# An antibody Fv against a Luteibacter DUF2188 protein

The target is a DUF2188 domain-containing protein from an unclassified Luteibacter, and the sequence used may be just one domain of it. The site is one face of a helix and the loops beside it. Every structure and every effect on binding described here comes from computation, not measurement.

Target sequence: MTAVTIYVARPSTARGLWRMTTNGRAEQFHATEGEAMKAATWLARFLEDAGEEVVVKMEAADGHWEIMRS

Starting heavy and light variable domains: VH: DVQLQESGPGLVKPSQSLSLTCSVTGYSITSGGSWNWIRQFPGNKLEWMGYIEYDGRTAYNPSLKNRVSITRDTSKNQFFLKLNSVTAEDTARYYCTRRRKGSAYWGQGTLVTVSA VL: DIVMTQSQKFMSTSVGDRVSITCKASQNVGSLLAWYQQKPGQSPKLLIYSASKRQTGVPDRFTGSGSGTDFTLTINNMKSEDLADYFCQQLNPKSSTFGAGTKLELK

Structure prediction before any mutation:
Amino acid sequence: MTAVTIYVARPSTARGLWRMTTNGRAEQFHATEGEAMKAATWLARFLEDAGEEVVVKMEAADGHWEIMRS
Amino acid sequence: DVQLQESGPGLVKPSQSLSLTCSVTGYSITSGGSWNWIRQFPGNKLEWMGYIEYDGRTAYNPSLKNRVSITRDTSKNQFFLKLNSVTAEDTARYYCTRRRKGSAYWGQGTLVTVSA
Amino acid sequence: DIVMTQSQKFMSTSVGDRVSITCKASQNVGSLLAWYQQKPGQSPKLLIYSASKRQTGVPDRFTGSGSGTDFTLTINNMKSEDLADYFCQQLNPKSSTFGAGTKLELK
């Protein structure tokens, strides 16, 4: 089963940007966690409507990836 | 079952605007999906022009240089194409489509000729 | 802008043949690729979505393969009703493009 994974990564610094990436697409940057998750959710719906199986993962404060959508 | 039907003038003069309507039955355009305009030139080349999503977001083919806009009237379950400053090169068959797993639903298309 | 290249404009084939039509993307499109069949006087018909998934009602002799930049539509046991134009389309949220098409003809 081949799923597309969307990653929402925390800023590397306290004033840095949240990053959203997926395999084969350019990274997007967002000022807040909420904006990054809205973008990830919208992209997930777009890809699901195109026929993909999608997983959204967010980087938790301790560095592990938490599944937010599957 | 979802059906799409294009309507509008078949003849448009150069430098004017082309306006088309897609009437959708069998599914609400706000319930989901991506609502697209695609045209086919003489010689069969296909060109994606843009979409309006179920939530109202739009995207347009950059090659159309901001000449294109797509709007909708959700109360009539219709979406619209406007193409400004047309030339003879815009002569084509214009389709409205619903993208779901690719473009699975196509109207029958309407021929638009740009001629003086 | 992502260019989709179908290098074979025409392909000669016979009933019963295995036919492969190729499509190459100028950039990685993942699996967001669709294949369409178009017969004269008709709207395009979706055959394959997500690179390899058949649309409902499409015979299993049509298969799609590939990911990234190189994609193939294969018709096994070619039938006369399969004579048509075939187009690929990449699906990107911000822009979409079609290949120029491949016409299948009888030998």
């Amino acid at each position: 089963m081949t799923a597309v994974t969307i990653y929402v990564a925390r800023p590397s610094t306290a004033r840095g940007l949240w990053r959203m990436t997926t395999n084969g697409r350019a990274e997007q940057f967002h000022a807040t966690e909420g904006e990054a998750m809205k973008a990830a959710t919208w992209l997930a719906r777009f890809l699901e409507d195109a026929g993909e199986e999608v997983v959204v993962k967010m980087e938790a404060a301790d560095g592990h990836w938490e599944i937010m959508r599957s | 079952d979802v059906q799409l039907q294009e309507s509008g003038p078949g003849l448009v003069k150069p430098s004017q605007s082309l306006s088309l309507t897609c009437s959708v039955t069998g599914y609400s355009i706000t319930s989901g999906g991506s609502w697209n305009w695609i045209r086919q030139f003489p010689g069969n080349k296909l060109e994606w022009m843009g979409y309006i999503e179920y939530d109202g977001r739009t995207a347009y083919n950059p090659s159309l240089k901001n000449r294109v806009s797509i709007t909708r009237d959700t109360s009539k379950n219709q979406f619209f194409l406007k193409l400004n400053s047309v030339t003879a090169e815009d002569t084509a068959r214009y389709y409205c489509t619903r993208r779901r797993k690719g473009s699975a639903y196509w109207g029958q298309g309407t021929l638009v000729t740009v001629s003086a | 802008d992502i260019v989709m290249t179908q290098s074979q404009k025409f392909m000669s084939t016979s009933v019963g043949d295995r036919v492969s039509i190729t499509c190459k993307a100028s950039q990685n499109v993942g699996s967001l690729l669709a294949w369409y069949q178009q017969k004269p006087g008709q709207s395009p018909k979706l055959l394959i979505y997500s690179a390899s998934k058949r649309q409902t009602g499409v015979p299993d002799r049509f298969t799609g393969s590939g990911s990234g930049t190189d994609f193939t539509l294969t018709i096994n046991n070619m039938k006369s009703e399969d004579l048509a134009d075939y187009f690929c389309q990449q699906l990107n949220p911000k822009s979409s493009t079609f290949g120029a098409g491949t016409k299948l003809e009888l030998k």

Residues are numbered sequentially along each chain, and antibody residues are marked heavy or light. Each round makes substitutions in the current lead, initially the starting design, and is compared with it.

## The light chain and the edges of the helix

What do heavy G33T, light L32Y and light S50E do together? Heavy Gly33 grazes target Asp49, light Leu32 rests on target Leu47 and Glu52, and light Ser50 hydrogen-bonds to that glutamate. The variant comes out far behind in the prediction, with no reliable pose. Charge repulsion from target Glu52 is a plausible cause, though either of the other enlarged side chains could also interfere.

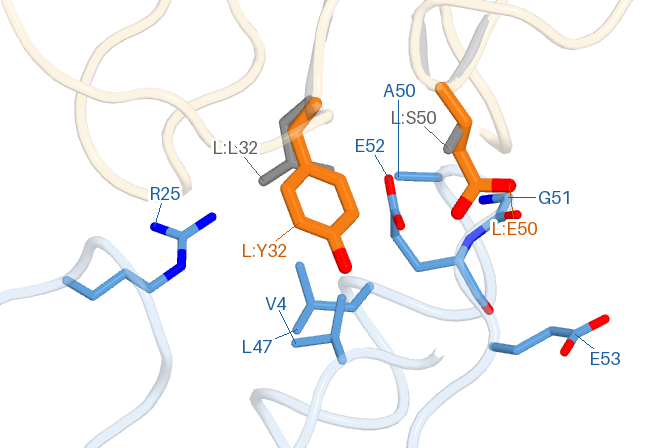
Light L32Y and S50E are overlaid on the earlier pose near target Leu47 and Glu52, with old side chains gray, new ones orange and target residues blue. Each close-up shows one of several predicted models, with close polar atoms joined by dashes; some don't hold up in repeat predictions, and the text doesn't count them.

How about heavy E53T with light S31T and Q55D? Heavy Glu53 lies against target Trp42, light Ser31 hydrogen-bonds to target Glu52, and light Gln55 has no lasting contact. The prediction is about level, so the lead stays. Light Thr31 keeps the bond, as a hydroxyl can, while heavy Thr53 only brushes the tryptophan and heavy Arg99 leaves target Phe46.

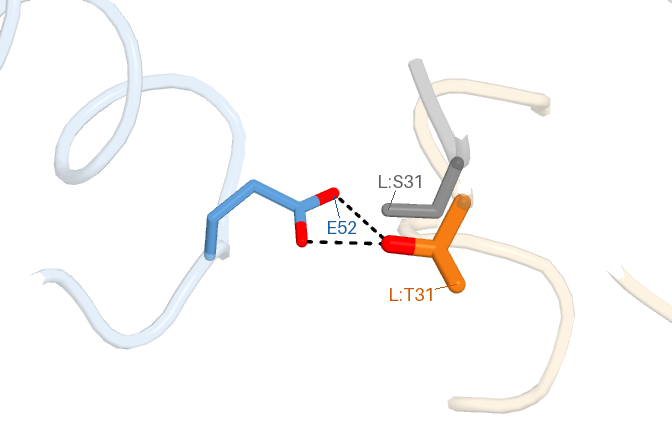
Light S31T is shown beside target Glu52.

What happens with light L32T alone, replacing the leucine on target Leu47 and Glu52? Predicted binding is essentially unchanged, and the leucine stays. Threonine gives up target Leu47 but hydrogen-bonds to target Arg25, while heavy Asp55 trades its bond to target Trp42 for a salt bridge with target Arg45. Gains and losses seem to cancel.

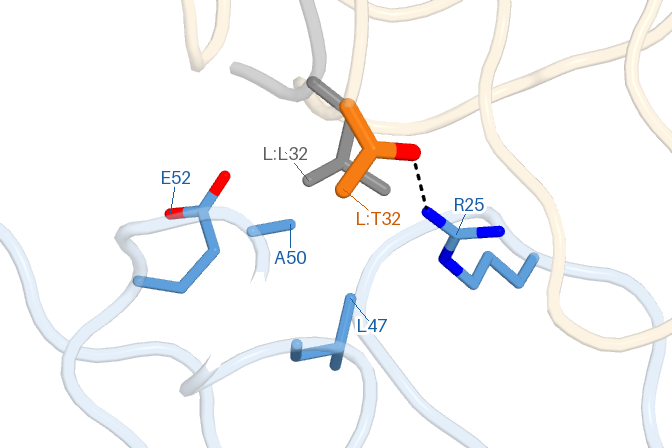
Light L32T is shown with target Arg25, Leu47 and Glu52.

What if heavy R57L and light K53L arrive together? Heavy Arg57 lies on target Trp42, and light Lys53 hydrogen-bonds to the backbone of target Gly51. This pair is expected to hurt badly, and the model cannot place the antibody with confidence. Leucine cannot donate the lysine's hydrogen bond, which may matter, but neither substitution is tested alone.

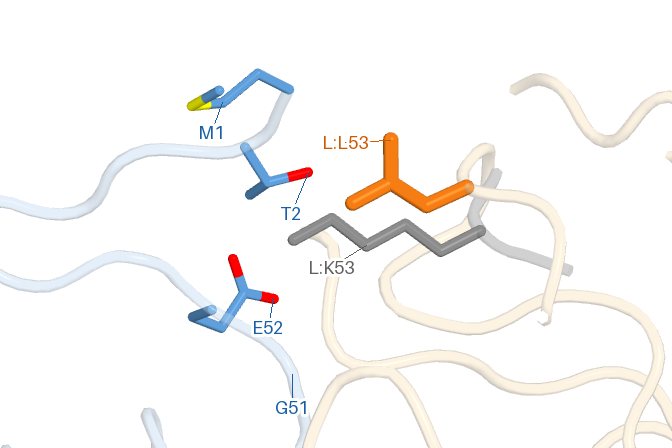
Light K53L is shown near target Gly51 and Glu52.

How do light Y49N and S50G fare? The framework tyrosine covers target Gly51, and the serine bonds to target Glu52. The design comes out behind in the prediction and has no dependable pose. Removing both a ring and a hydroxyl probably leaves too little to hold the loop after the helix.

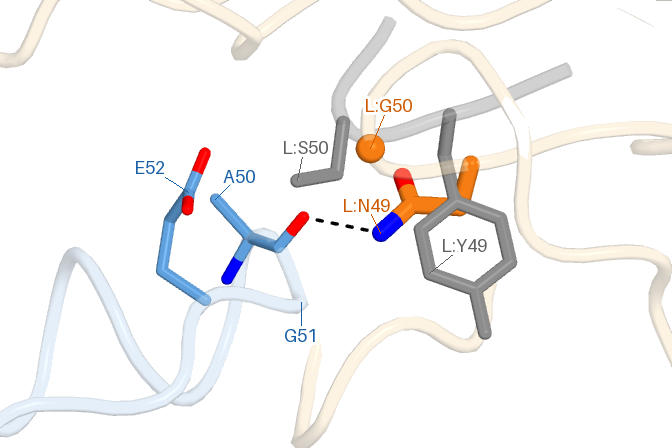
Light Y49N and S50G are shown with target Ala50, Gly51 and Glu52.

## The aromatic face and its surroundings

What does heavy E53F do where glutamate lies against target Trp42? It is expected to help, and it enters the lead. The new ring contacts target Trp42, Phe46 and Asp49, although heavy Arg99 loses target Phe46. A hydrophobic ring likely suits this aromatic patch better than a carboxylate, particularly with an aspartate nearby.

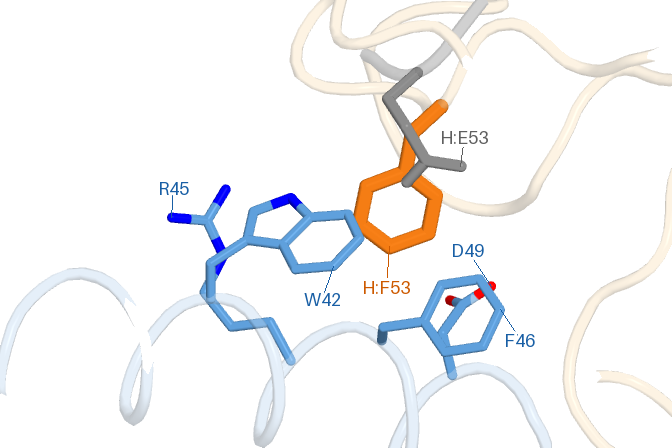
Heavy E53F is shown with target Trp42, Arg45, Phe46 and Asp49.

And light S50Y? In the current lead, the serine hydrogen-bonds to target Glu52 and the backbone of target Ala50. This single substitution falls far behind in the prediction, leaving no trustworthy pose. Tyrosine also has a hydroxyl, but probably holds it too far out to make the same bonds in this close fit.

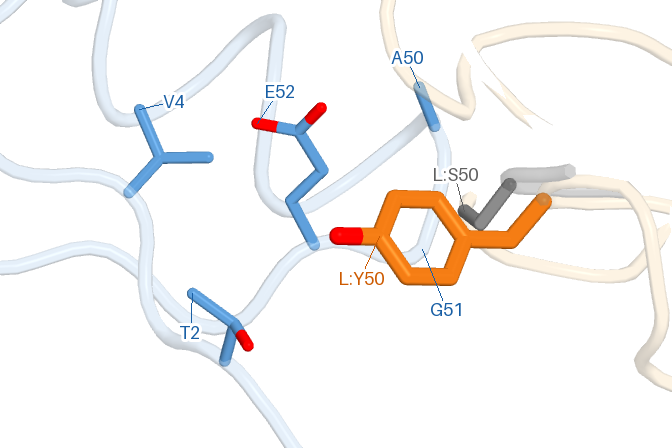
Light S50Y is shown near target Ala50, Gly51 and Glu52.

What comes of heavy Y51V, K101R and A104E? Heavy Tyr51 touches target Phe46, heavy Lys101 lies against target Asp49 and pairs with its backbone, and heavy Ala104 has no regular contact. The trio comes out ahead in the prediction and is carried forward. Heavy Arg101 keeps the pairing and adds another backbone hydrogen bond to target Asp49, which heavy Arg99 now touches too. Neither the valine nor the glutamate makes steady contact. A closer hold on the aspartate may explain the gain, but no single substitution can be credited.

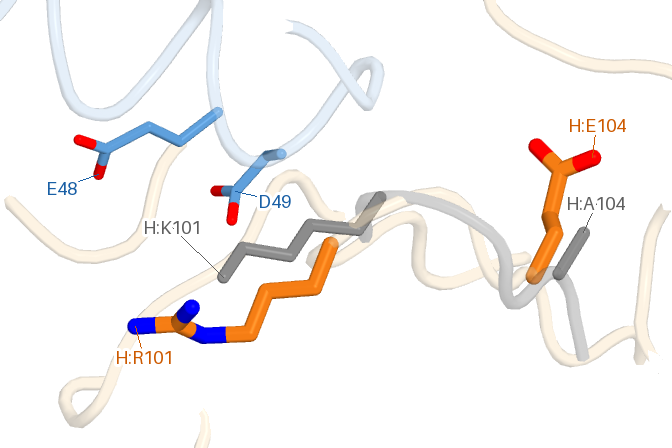
Heavy K101R and A104E are shown with target Glu48 and Asp49, the old binder overlaid on the new pose.

What about heavy S34M with light G30Y? The serine just reaches target Asp49, and the glycine makes no consistent contact. Together they are expected to help, and both join the lead. Heavy Met34 settles on target Phe46 and Asp49, while light Tyr30 lies over target Gly24 and Arg25 and bonds to the glycine's backbone. Heavy Arg99 shifts to bond with the backbone of target Ala50. Both larger side chains appear to fill unused space, though their shares are unknown.

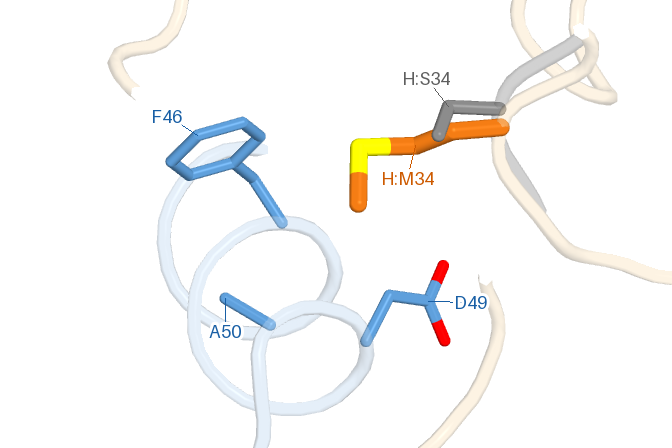
Heavy S34M is shown with target Phe46, Asp49 and Ala50.

Where do heavy V51Y and R57M leave things? The valine has no steady contact, and the arginine rests on target Trp42. The prediction hardly moves, and neither is kept. The restored tyrosine touches target Phe46 again and methionine stays on the tryptophan, though two contacts elsewhere lapse. This suggests that heavy position 57 needs no charge, and that the valine contributed little to the earlier gain.

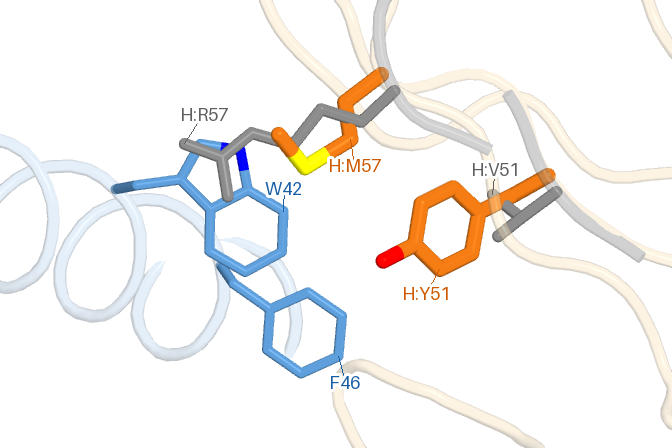
Heavy R57M and V51Y are shown with target Trp42 and Phe46.

## CDR-H3 and target Asp49

What follows from heavy R100G, at an arginine that only skims target Asp49? It is expected to hurt, so the arginine stays. Glycine skims the same residue, but heavy Arg101 loses one bond to it and light Tyr30 leaves target Gly24. The direct contact explains little; glycine may loosen the loop, or the positive charge may be missed.

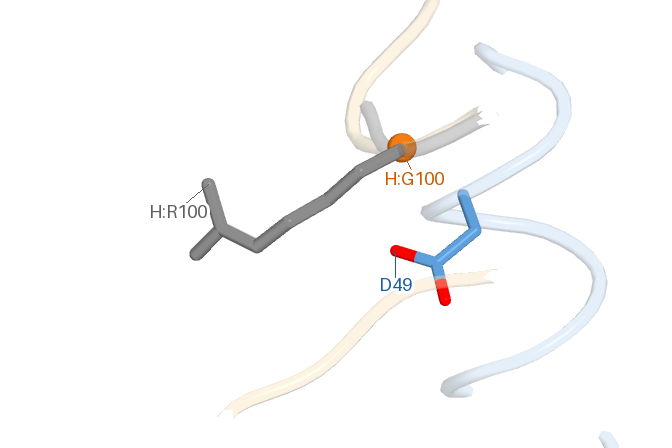
Heavy R100G is shown beside target Asp49.

How do heavy F53T, R100H and R101K combine? The phenylalanine covers target Trp42 and Phe46, heavy Arg100 grazes target Asp49, and heavy Arg101 bonds to it through the backbone. The combination comes out far behind in the prediction. Histidine gains a hydrogen bond to the aspartate and lysine keeps both backbone bonds, but threonine scarcely reaches the tryptophan, and two contacts with target Ala50 disappear. The missing ring is the likeliest cause.

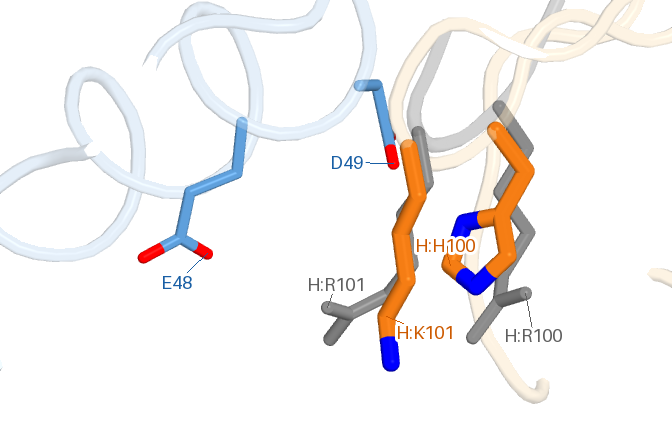
Heavy R101K and R100H are shown with target Glu48 and Asp49.

## The rings on both chains

What is the effect of heavy F53L with light Y30V? The phenylalanine spans target Trp42 and Phe46, and the tyrosine holds target Gly24 and Arg25. The prediction puts this pair far behind. Leucine touches only the tryptophan, valine touches the glycine without bonding to it, and three hydrogen bonds elsewhere vanish. Hydrophobic character seems insufficient without the reach of the rings.

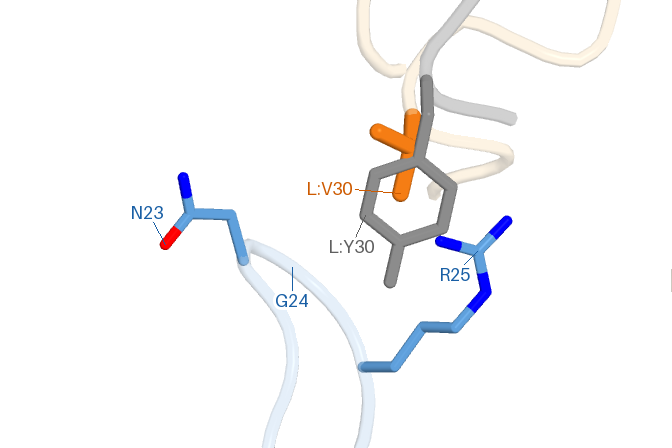
Light Y30V is shown with target Asn23, Gly24 and Arg25.

What about heavy Y54Q with light Y30Q and L32K? Heavy Tyr54 lies on target Arg45, light Tyr30 on target Gly24 and Arg25, and light Leu32 on target Leu47 and Glu52. These are expected to hurt greatly. Heavy Gln54 keeps its contact, but light Gln30 disengages and light Lys32 only brushes target Phe46 and Leu47. Lost light-chain packing probably accounts for much of the drop.

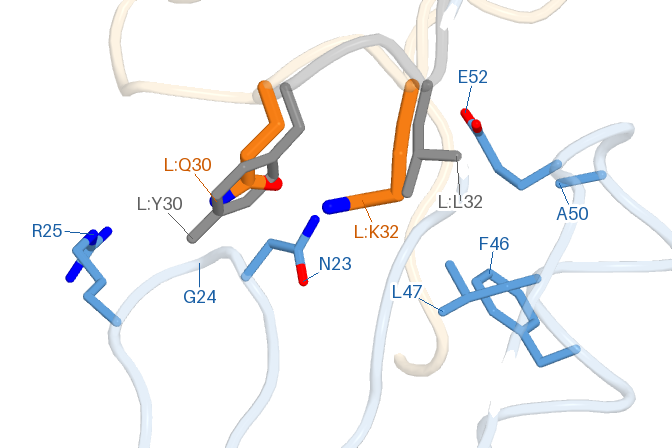
Light L32K and Y30Q are shown with target Gly24, Arg25, Leu47 and Glu52.

How do heavy G32P, heavy Y54F and light Y49V compare with the lead? The glycine grazes target Arg45, heavy Tyr54 rests against it, and light Tyr49 covers target Gly51. The variant comes out behind in the prediction. Phenylalanine and valine keep their partners, and light Lys53 gains a salt bridge to target Glu53. However, heavy Ser31 loses its backbone bond to target Arg45, and light Tyr30 slips off target Gly24. Proline may reshape CDR-H1.

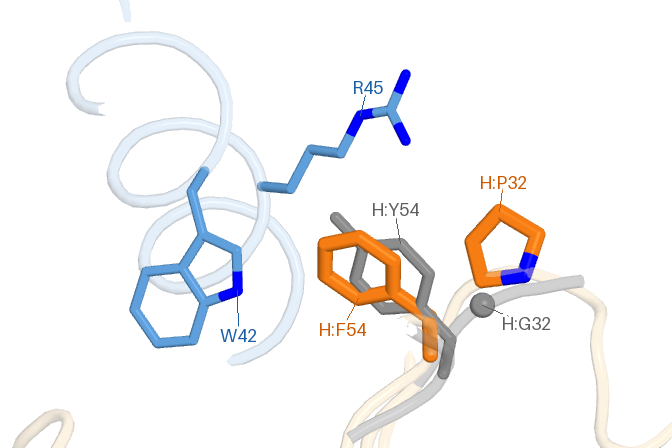
Heavy Y54F and G32P are shown with target Trp42 and Arg45.

## Small residues along the helix and its adjoining loop

What do heavy G33Y, light S31R and light L91K bring? The glycine's backbone bonds to target Asp49, the serine bonds to target Glu52, and the leucine touches target Ala50. They are expected to hurt severely, and no convincing pose emerges. Arginine could in principle pair with the glutamate, but three longer side chains may overcrowd the interface.

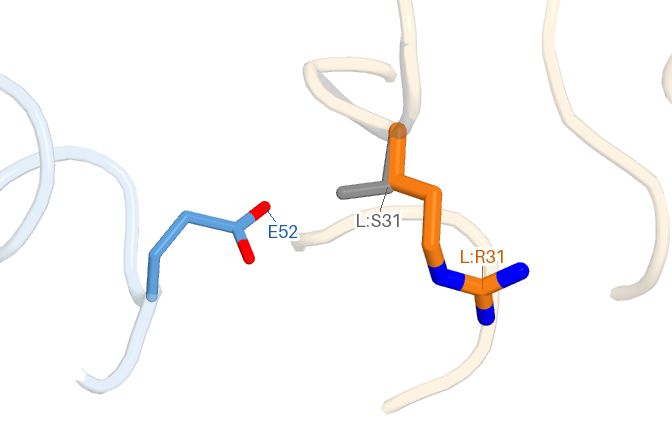
Light S31R is overlaid on the earlier pose beside target Glu52.

And heavy S31R and F53S with light S50H? Heavy Ser31 bonds through its backbone to target Arg45, heavy Phe53 covers target Trp42 and Phe46, and light Ser50 bonds to target Ala50, Gly51 and Glu52. The design lands far behind in the prediction. Arginine only grazes target Arg45, a like charge, and heavy Ser53 bonds to the tryptophan but misses target Phe46. Histidine fits and keeps the glutamate bond, yet drops both backbone bonds. Any of these losses could contribute.

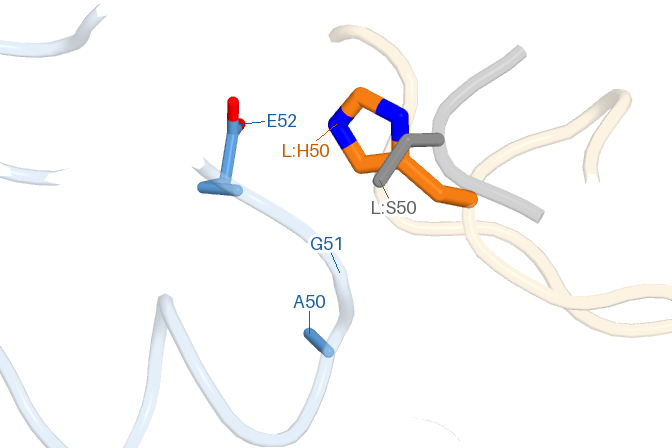
Light S50H is shown with target Ala50, Gly51 and Glu52.

## What this target wants

The best design carries heavy S34M, Y51V, E53F, K101R and A104E, plus light G30Y. It comes out far ahead of the start in the prediction, with moderate confidence in its modelled interface.

Final sequences: VH: DVQLQESGPGLVKPSQSLSLTCSVTGYSITSGGMWNWIRQFPGNKLEWMGVIFYDGRTAYNPSLKNRVSITRDTSKNQFFLKLNSVTAEDTARYYCTRRRRGSEYWGQGTLVTVSA VL: DIVMTQSQKFMSTSVGDRVSITCKASQNVYSLLAWYQQKPGQSPKLLIYSASKRQTGVPDRFTGSGSGTDFTLTINNMKSEDLADYFCQQLNPKSSTFGAGTKLELK

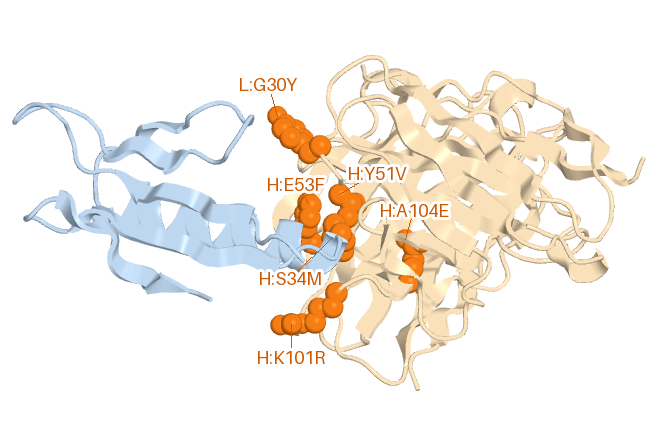
The final complex shows the target in pale blue and the antibody in pale orange, with side chains changed from the start as orange spheres.

The predictions favor an aromatic ring at heavy 53 across target Trp42 and Phe46, the only gain traced to a single substitution. As a pair, they also favor methionine at heavy 34 on the helix and tyrosine at light 30 over target Gly24 and Arg25. Target Asp49 is held largely by the backbone of heavy 33, 101 and 102, so loop shape likely matters there. Target Ala50, Gly51 and Glu52 suit short hydroxyl side chains at light 31 and 50, supported by light Tyr49 and Lys53.

Threonine at light 31 or 32 and methionine at heavy 57 appear tolerated. The predictions argue against tyrosine at light 50 and glycine at heavy 100. On evidence from combined substitutions, they also discourage shrinking the rings at heavy 53 and light 30, enlarging heavy Gly33, or placing an acid opposite target Glu52.